# Minibinder replacements against Cys-tRNA(Pro)/Cys-tRNA(Cys) deacylase

The target is Cys-tRNA(Pro)/Cys-tRNA(Cys) deacylase.

Target sequence: MNTSKTNAMRILDKAHIPYTIIEYDNKDGKIHGNAVAVKINKPPEMVFKTLVTQSKDNLFIFVIPVGAELDLKKAAKAAGEKKLELLPVNELQKWTGYIRGGCSPIGMKKLYPTFIDQDAMSLETMIVSAGKIGMQVELSPSQLVEVTRAISTSLVHDTESVDDHGDTI

Starting minibinder: QEDAFRRFWAFMWNYANKNPDDRDDVAQFIQEYARLLNQPPSEERDRALTALAKEFLRKFLGIDAQ

Structure prediction before any mutation:
Amino acid sequence: MNTSKTNAMRILDKAHIPYTIIEYDNKDGKIHGNAVAVKINKPPEMVFKTLVTQSKDNLFIFVIPVGAELDLKKAAKAAGEKKLELLPVNELQKWTGYIRGGCSPIGMKKLYPTFIDQDAMSLETMIVSAGKIGMQVELSPSQLVEVTRAISTSLVHDTESVDDHGDTI
Amino acid sequence: QEDAFRRFWAFMWNYANKNPDDRDDVAQFIQEYARLLNQPPSEERDRALTALAKEFLRKFLGIDAQ
């Protein structure tokens, strides 16, 4: 089978990390996290979005469940920053190489501190973007932590109050 | 003190981005530092984090840290 590989997939291959490719139809424009979870027929708790934040000249990457909202105070504390704000969508490709709806925590243009919500660590597998709209990868949380050199910690609000699109970039 | 460890971890990422020739070597330090940070806090873990930070500073910045 000759499948087009993303940079994220090539990194996983080089690291000998097993993963499953999951594709979904993105022609209807519904690419936000909860829609993706429905389309790939997976519990939202297994599907994660990648949010990019900034403080001064530094970027910080947060991987949280698609149905959750990033707690910016928890995020700032985890990063050791006084305050973090979400990176504007029009800056995303410049700094990460990815576009909204296709932002993977794996294989960004530069190395950025990466944090994964601790709820991921209770899962046998988790799902993140493969770095292309319409394409997801399913892999072990511990191996995602390893390949991204991430820290796992509490990142999300305890509330259910989230807009339809969450904080997905 | 936990904040200081996390700030140093973030510092190593920034260093790797500014010094691409060192990227692979620095990434190994970042990975080991992250492994320690993901452990429950302990005196042994904190000593290991401190030792790794001192080794990083000596190797890449030529700094003889206390």

All structures and effects described here come from computation, and none has been measured in an experiment.

## Helix 1 and the target loop around Tyr112

Round 1 puts valine in place of the binder's Trp13, which rests against the target's Leu111, Tyr112, Pro113 and Arg149. The modelled interface improves, and this becomes the working design. Valine keeps all of those partners except Arg149, and the binder's Trp9 gains a hydrogen bond to the Arg149 backbone. Removing the large ring may let the helix settle more comfortably.

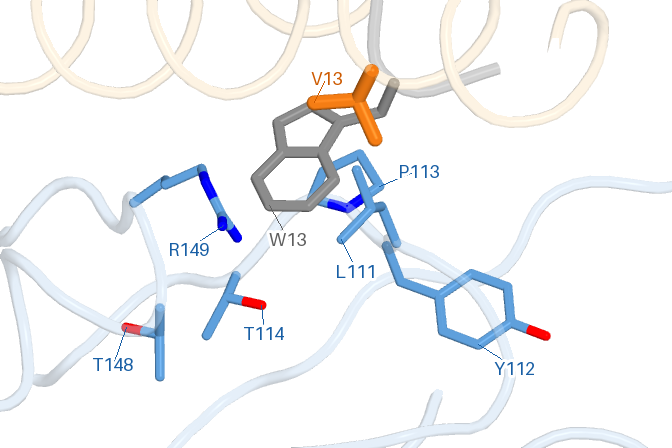
Valine in place of Trp13 near Leu111, Tyr112, Pro113 and Arg149, with the old side chain gray, the new one orange and target residues blue. The close-ups each come from a single predicted structure, whose polar contacts are dashed; the description keeps to bonds found in a majority of the models.

Round 2 tries isoleucine in place of the new Val13. Predicted affinity is much higher, so isoleucine stays. It touches the same target residues as valine, Leu111, Tyr112 and Pro113, and its extra carbon probably fills this hydrophobic patch more completely. On helix 2, the binder's Gln31 now leans on the target's Glu146, while Ala27 loses its backbone hydrogen bond to Arg149.

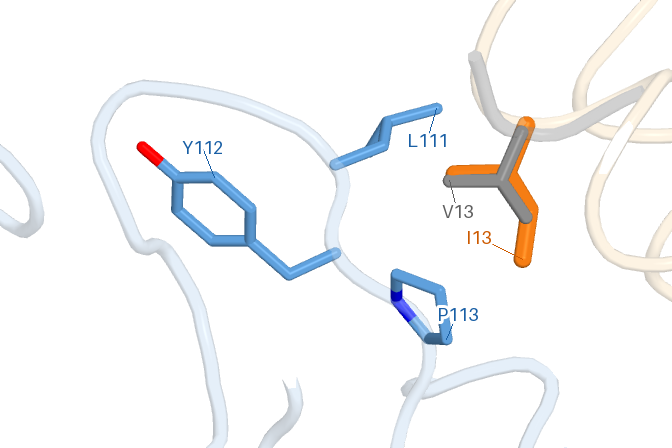
Isoleucine in place of Val13, with the target's Leu111, Tyr112 and Pro113.

## Helix 2 and the edges of the interface

Round 3 puts tyrosine in place of the binder's Asn38, which hydrogen-bonds to the target backbone at Ala150 and Ser152 and touches Ile151. This variant is far less likely to bind, by the model, and is dropped. No reliable bound arrangement emerges. A short amide is well suited to pairing with exposed backbone, and a bulky ring presumably cannot do that job.

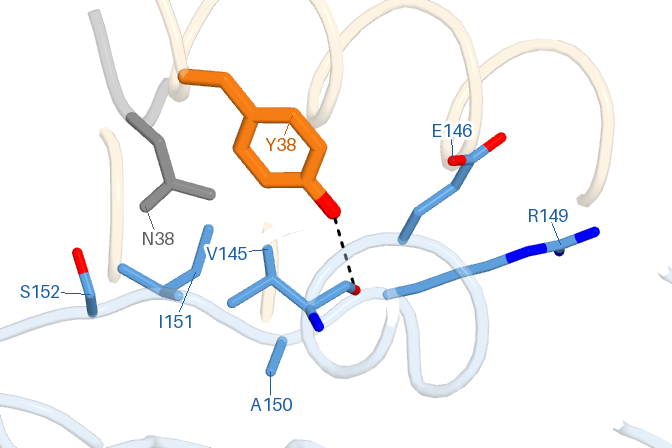
Tyrosine in place of Asn38, beside the target's Ala150, Ile151 and Ser152.

Round 4 pairs lysine in place of Arg6 with valine in place of Asn17, both on helix 1. Arg6 touches the target's Ile151, while Asn17 lies against Lys110 and Leu111 and hydrogen-bonds to the Leu111 backbone. Computed binding goes down sharply, and both are discarded. The binder again cannot be placed with confidence. Valine's side chain cannot make that hydrogen bond, which may matter, but either replacement could be responsible.

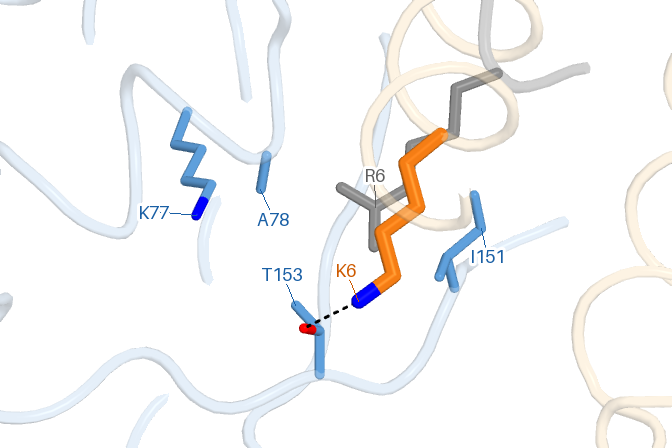
Lysine in place of Arg6, near the target's Lys77, Ala78, Ile151 and Thr153.

In round 5, tyrosine goes in place of the binder's Gln31, which hydrogen-bonds to the target's Glu146 and touches both it and Arg149. The modelled interface deteriorates badly, so glutamine stays. Tyrosine still touches Glu146, but the hydrogen bond and the Arg149 contact are gone. The rigid ring may be too large for this polar spot.

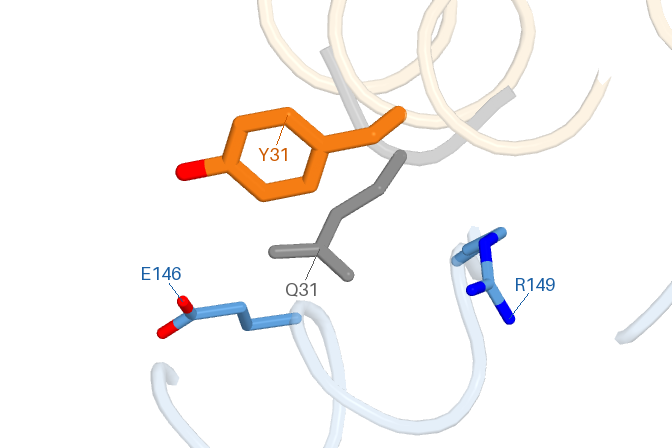
Tyrosine in place of Gln31, with the target's Glu146 and Arg149.

Round 6 tests aspartate in place of the same Gln31, between Glu146 and Arg149. Predicted affinity is far lower, and the working design is unchanged. Aspartate forms a salt bridge with Arg149 but no longer touches Glu146. A negative charge so near that glutamate may cost more than the bridge returns, so it pays to check the whole neighborhood before pairing charges.

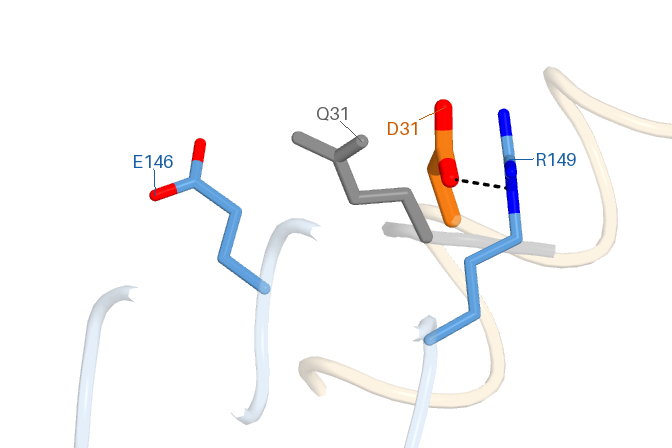
Aspartate in place of Gln31, with the target's Glu146 and Arg149.

Round 7 puts leucine in place of the binder's Ala27, which touches only the target's Arg149. Computed binding goes up, and leucine joins the working design. It reaches Leu111 as well as Arg149, probably filling space that a methyl group leaves open. The binder's Gln31 also rearranges, trading its hydrogen bond to the Glu146 side chain for bonds to that residue's backbone and to Arg149.

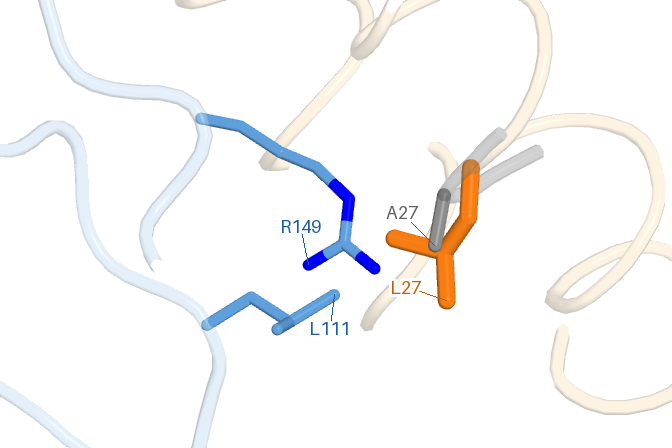
Leucine in place of Ala27, with the target's Leu111 and Arg149.

Round 8 tries glutamine in place of the binder's Arg23, which lies against the target's Leu111. By the model, the result is less likely to bind, so arginine remains. Glutamine touches Leu111 too, and the contacts do not explain the difference.

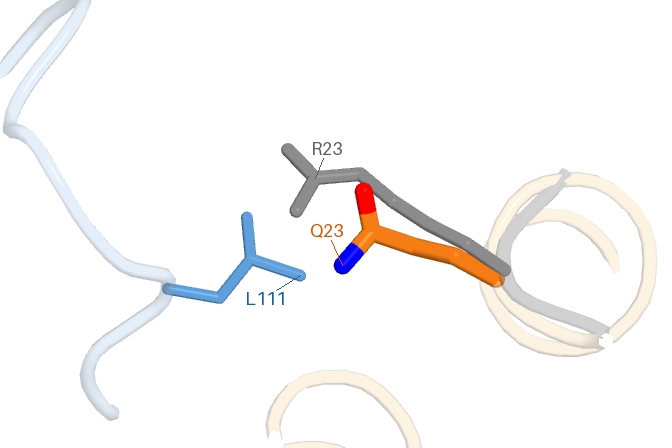
Glutamine in place of Arg23, next to the target's Leu111.

## The helix 1 face around Pro113

Round 9 puts tryptophan back in place of the binder's Ile13, which sits on the target's Leu111, Tyr112 and Pro113. The modelled interface deteriorates severely, and isoleucine is retained. The ring adds a contact with Arg149, but the binder's Ala34 loses touch with that residue and Trp9 loses its hydrogen bond to the Arg149 backbone. This mirrors round 1 and suggests that the ring crowds its neighbors.

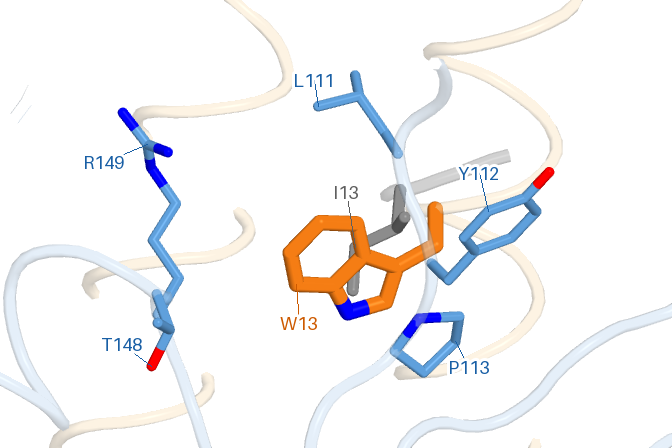
Tryptophan in place of Ile13, with the target's Leu111, Tyr112, Pro113, Thr148 and Arg149.

In round 10, valine goes in place of the binder's Ala10, which only grazes the target's Pro113. Predicted affinity is about the same, and alanine stays. Valine makes contact with Phe60 and Pro113, while the neighboring Trp9 loses its Ala150 contact and its hydrogen bond to the Arg149 backbone. The gains and losses may simply cancel.

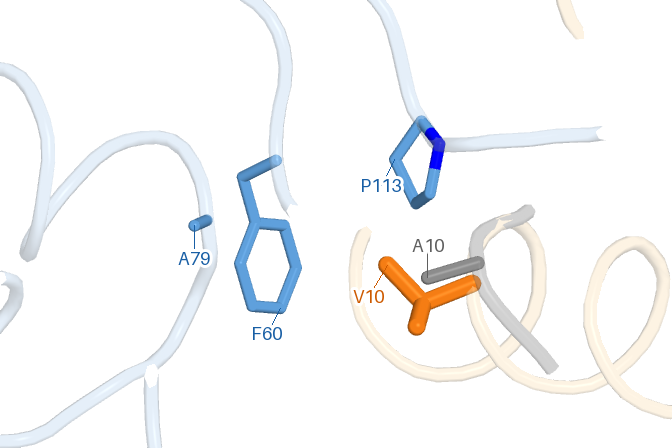
Valine in place of Ala10, near the target's Phe60, Ala79 and Pro113.

Round 11 tests arginine in place of the binder's Trp9, which covers the target's Pro113, Thr114, Phe115, Ala150 and Ile151 and hydrogen-bonds to the Arg149 backbone. Computed binding goes down, so arginine is set aside. It keeps that bond and adds another to the Thr114 backbone, but its packing shrinks to Pro113 and Ile151. A flexible, charged chain is probably a poor substitute for a ring on this largely hydrophobic surface.

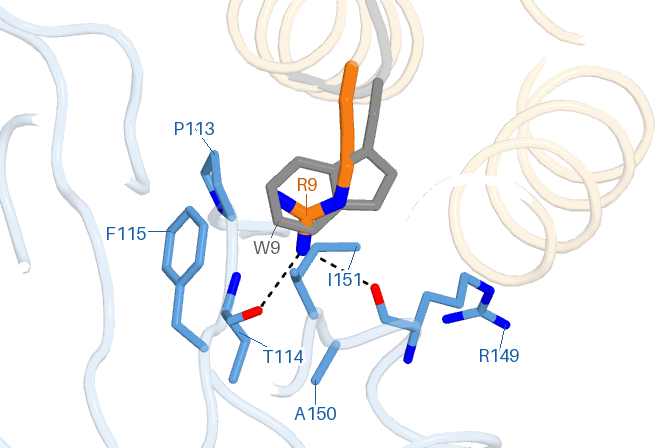
Arginine in place of Trp9, among the target's Pro113, Phe115, Arg149 and Ile151.

Round 12 returns to valine in place of the binder's Ile13, on the Leu111, Tyr112 and Pro113 patch. The design is much less likely to bind, by the model, and isoleucine stays. Valine reaches the same target residues, though the binder's Ala34 loses its Arg149 contact. As in round 2, how fully the side chain fills the patch seems to matter more than which residues it touches.

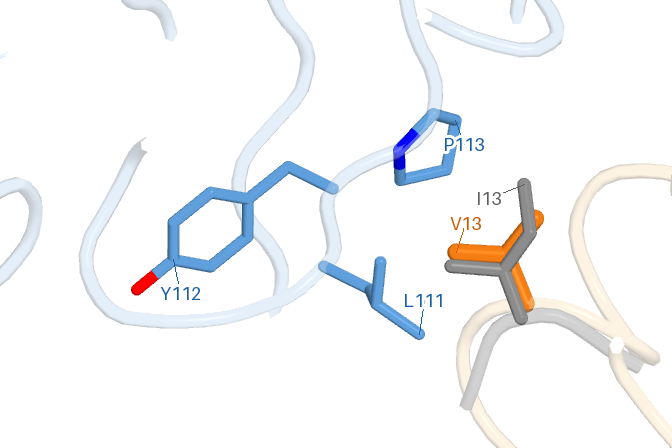
Valine in place of Ile13, with the target's Leu111, Tyr112 and Pro113.

## Contacts along both helices

Round 13 combines threonine in place of Leu27 with valine in place of Asn38. The leucine rests on the target's Leu111 and Arg149, and the asparagine hydrogen-bonds to the backbone of Ala150 and Ser152. Predicted affinity is far lower, and neither is kept. Threonine only brushes Arg149, while valine touches Ile151 without the hydrogen bonds. The binder's Gln31 also loses its bond to Arg149. Both replacements plausibly hurt, but their shares cannot be separated.

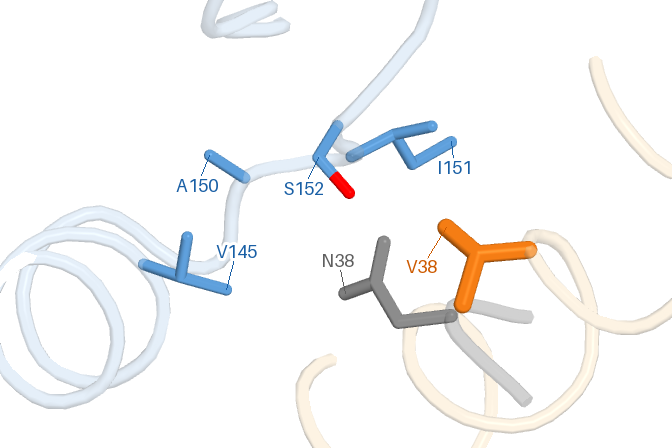
Valine in place of Asn38, with the target's Val145, Ala150, Ile151 and Ser152.

Round 14 tries aspartate in place of the binder's Asn17, which touches the target's Leu111 and hydrogen-bonds to its backbone. Computed binding is essentially unchanged, so asparagine remains. Aspartate preserves those interactions and adds a salt bridge to Lys110. An exposed charge pair often gains little because water competes for both partners, which may be the case here.

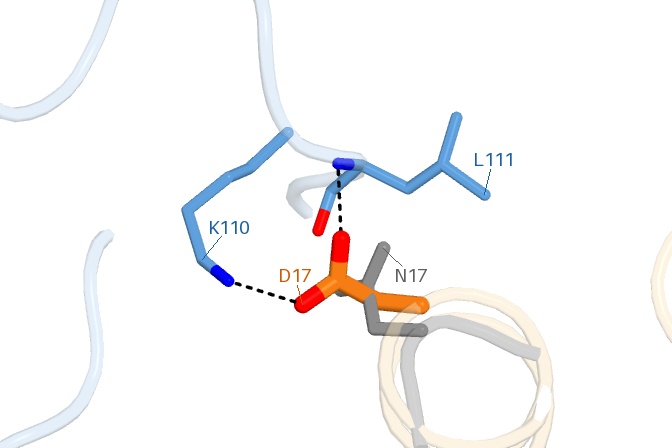
Aspartate in place of Asn17, with the target's Lys110 and Leu111.

In round 15, tyrosine goes in place of the binder's Arg6, now touching the target's Ala78 and Ile151. The modelled interface deteriorates, and arginine is retained. Tyrosine keeps both contacts and adds Phe115, so the contacts offer no clear reason for the decline.

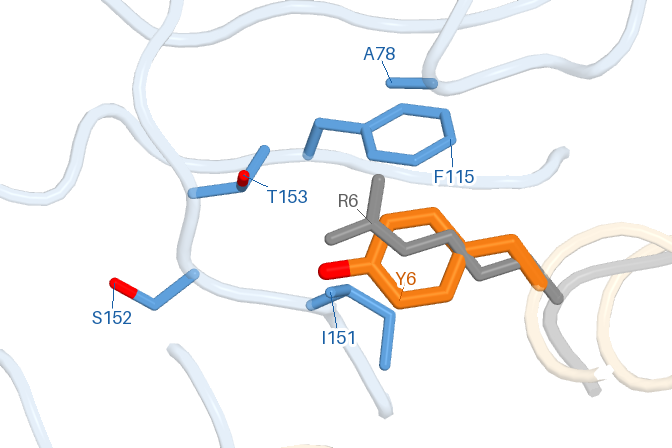
Tyrosine in place of Arg6, near the target's Ala78, Phe115 and Ile151.

Round 16 pairs phenylalanine in place of Arg23, which touches the target's Leu111, with glutamate in place of Asn38, the partner of the Ala150 and Ser152 backbone. Computed binding goes down steeply, and both are dropped. No dependable bound structure is found. Glutamate is longer than asparagine and cannot donate a side-chain hydrogen bond when charged, so it may fit poorly, though phenylalanine could also contribute.

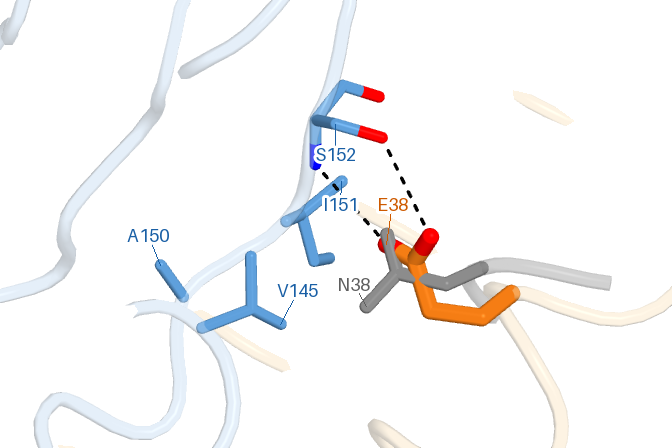
Glutamate in place of Asn38, with the target's Val145, Ala150, Ile151 and Ser152.

Round 17 combines tyrosine in place of Trp9 with serine in place of Gln31. The tryptophan spans the target's Pro113 to Phe115, Ala150 and Ile151 and bonds to the Arg149 backbone. The glutamine hydrogen-bonds to Arg149 and the Glu146 backbone. Predicted affinity is higher, and both enter the working design.

Tyrosine lies on Pro113, Phe115 and Ile151 and hydrogen-bonds to the backbone of both Thr114 and Arg149, perhaps uniting the advantage of a ring with the polar contacts that arginine made. Serine leaves Glu146 but touches and hydrogen-bonds to Arg149. Neither was tested alone, so the gain belongs to the pair.

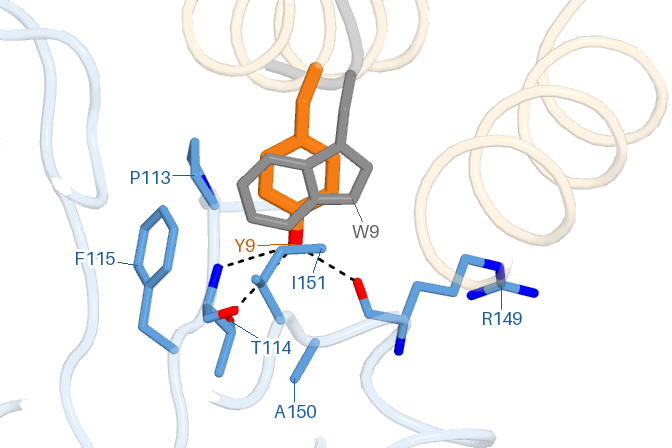
Tyrosine in place of Trp9, among the target's Pro113, Thr114, Phe115, Arg149 and Ile151.

## The whole interface

The best design overall comes from round 17 and differs from the start at Tyr9, Ile13, Leu27 and Ser31. Its interface is modelled with confidence, and its predicted affinity is far higher than the starting design's.

Final minibinder: QEDAFRRFYAFMINYANKNPDDRDDVLQFISEYARLLNQPPSEERDRALTALAKEFLRKFLGIDAQ

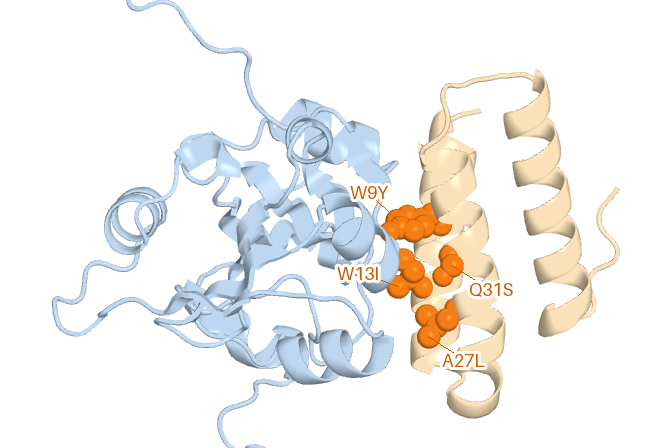
The final complex, with the target pale blue, the binder pale orange and the side chains that differ from the start as orange spheres.

The predictions favor a hydrophobic center with closely fitted side chains. Binder position 13 does best with isoleucine on the target's Leu111, Tyr112 and Pro113, where valine appears too small and tryptophan too large. Position 27 prefers leucine to alanine, bridging Leu111 and Arg149. Position 9 suits an aromatic ring over Pro113, Phe115 and Ile151, with a donor for the nearby target backbone.

Around that center, they favor compact polar residues. Asn38 pairs with the backbone of Ala150 and Ser152, and every variant lacking it fares much worse, although only tyrosine was tested alone. Position 17 accepts asparagine or aspartate against the Leu111 backbone. Position 31 suits a neutral hydrogen-bonding partner for Arg149, either glutamine or, alongside Tyr9, serine. Arginine remains the preferred choice among those tried at positions 6 and 23.

The predictions argue against tyrosine at 6, 31 or 38, arginine at 9, and aspartate at 31 beside the target's Glu146. Added contacts or salt bridges are not enough by themselves: the favored designs fill the hydrophobic patch while preserving the hydrogen bonds to the target's backbone at Leu111, Ala150 and Ser152.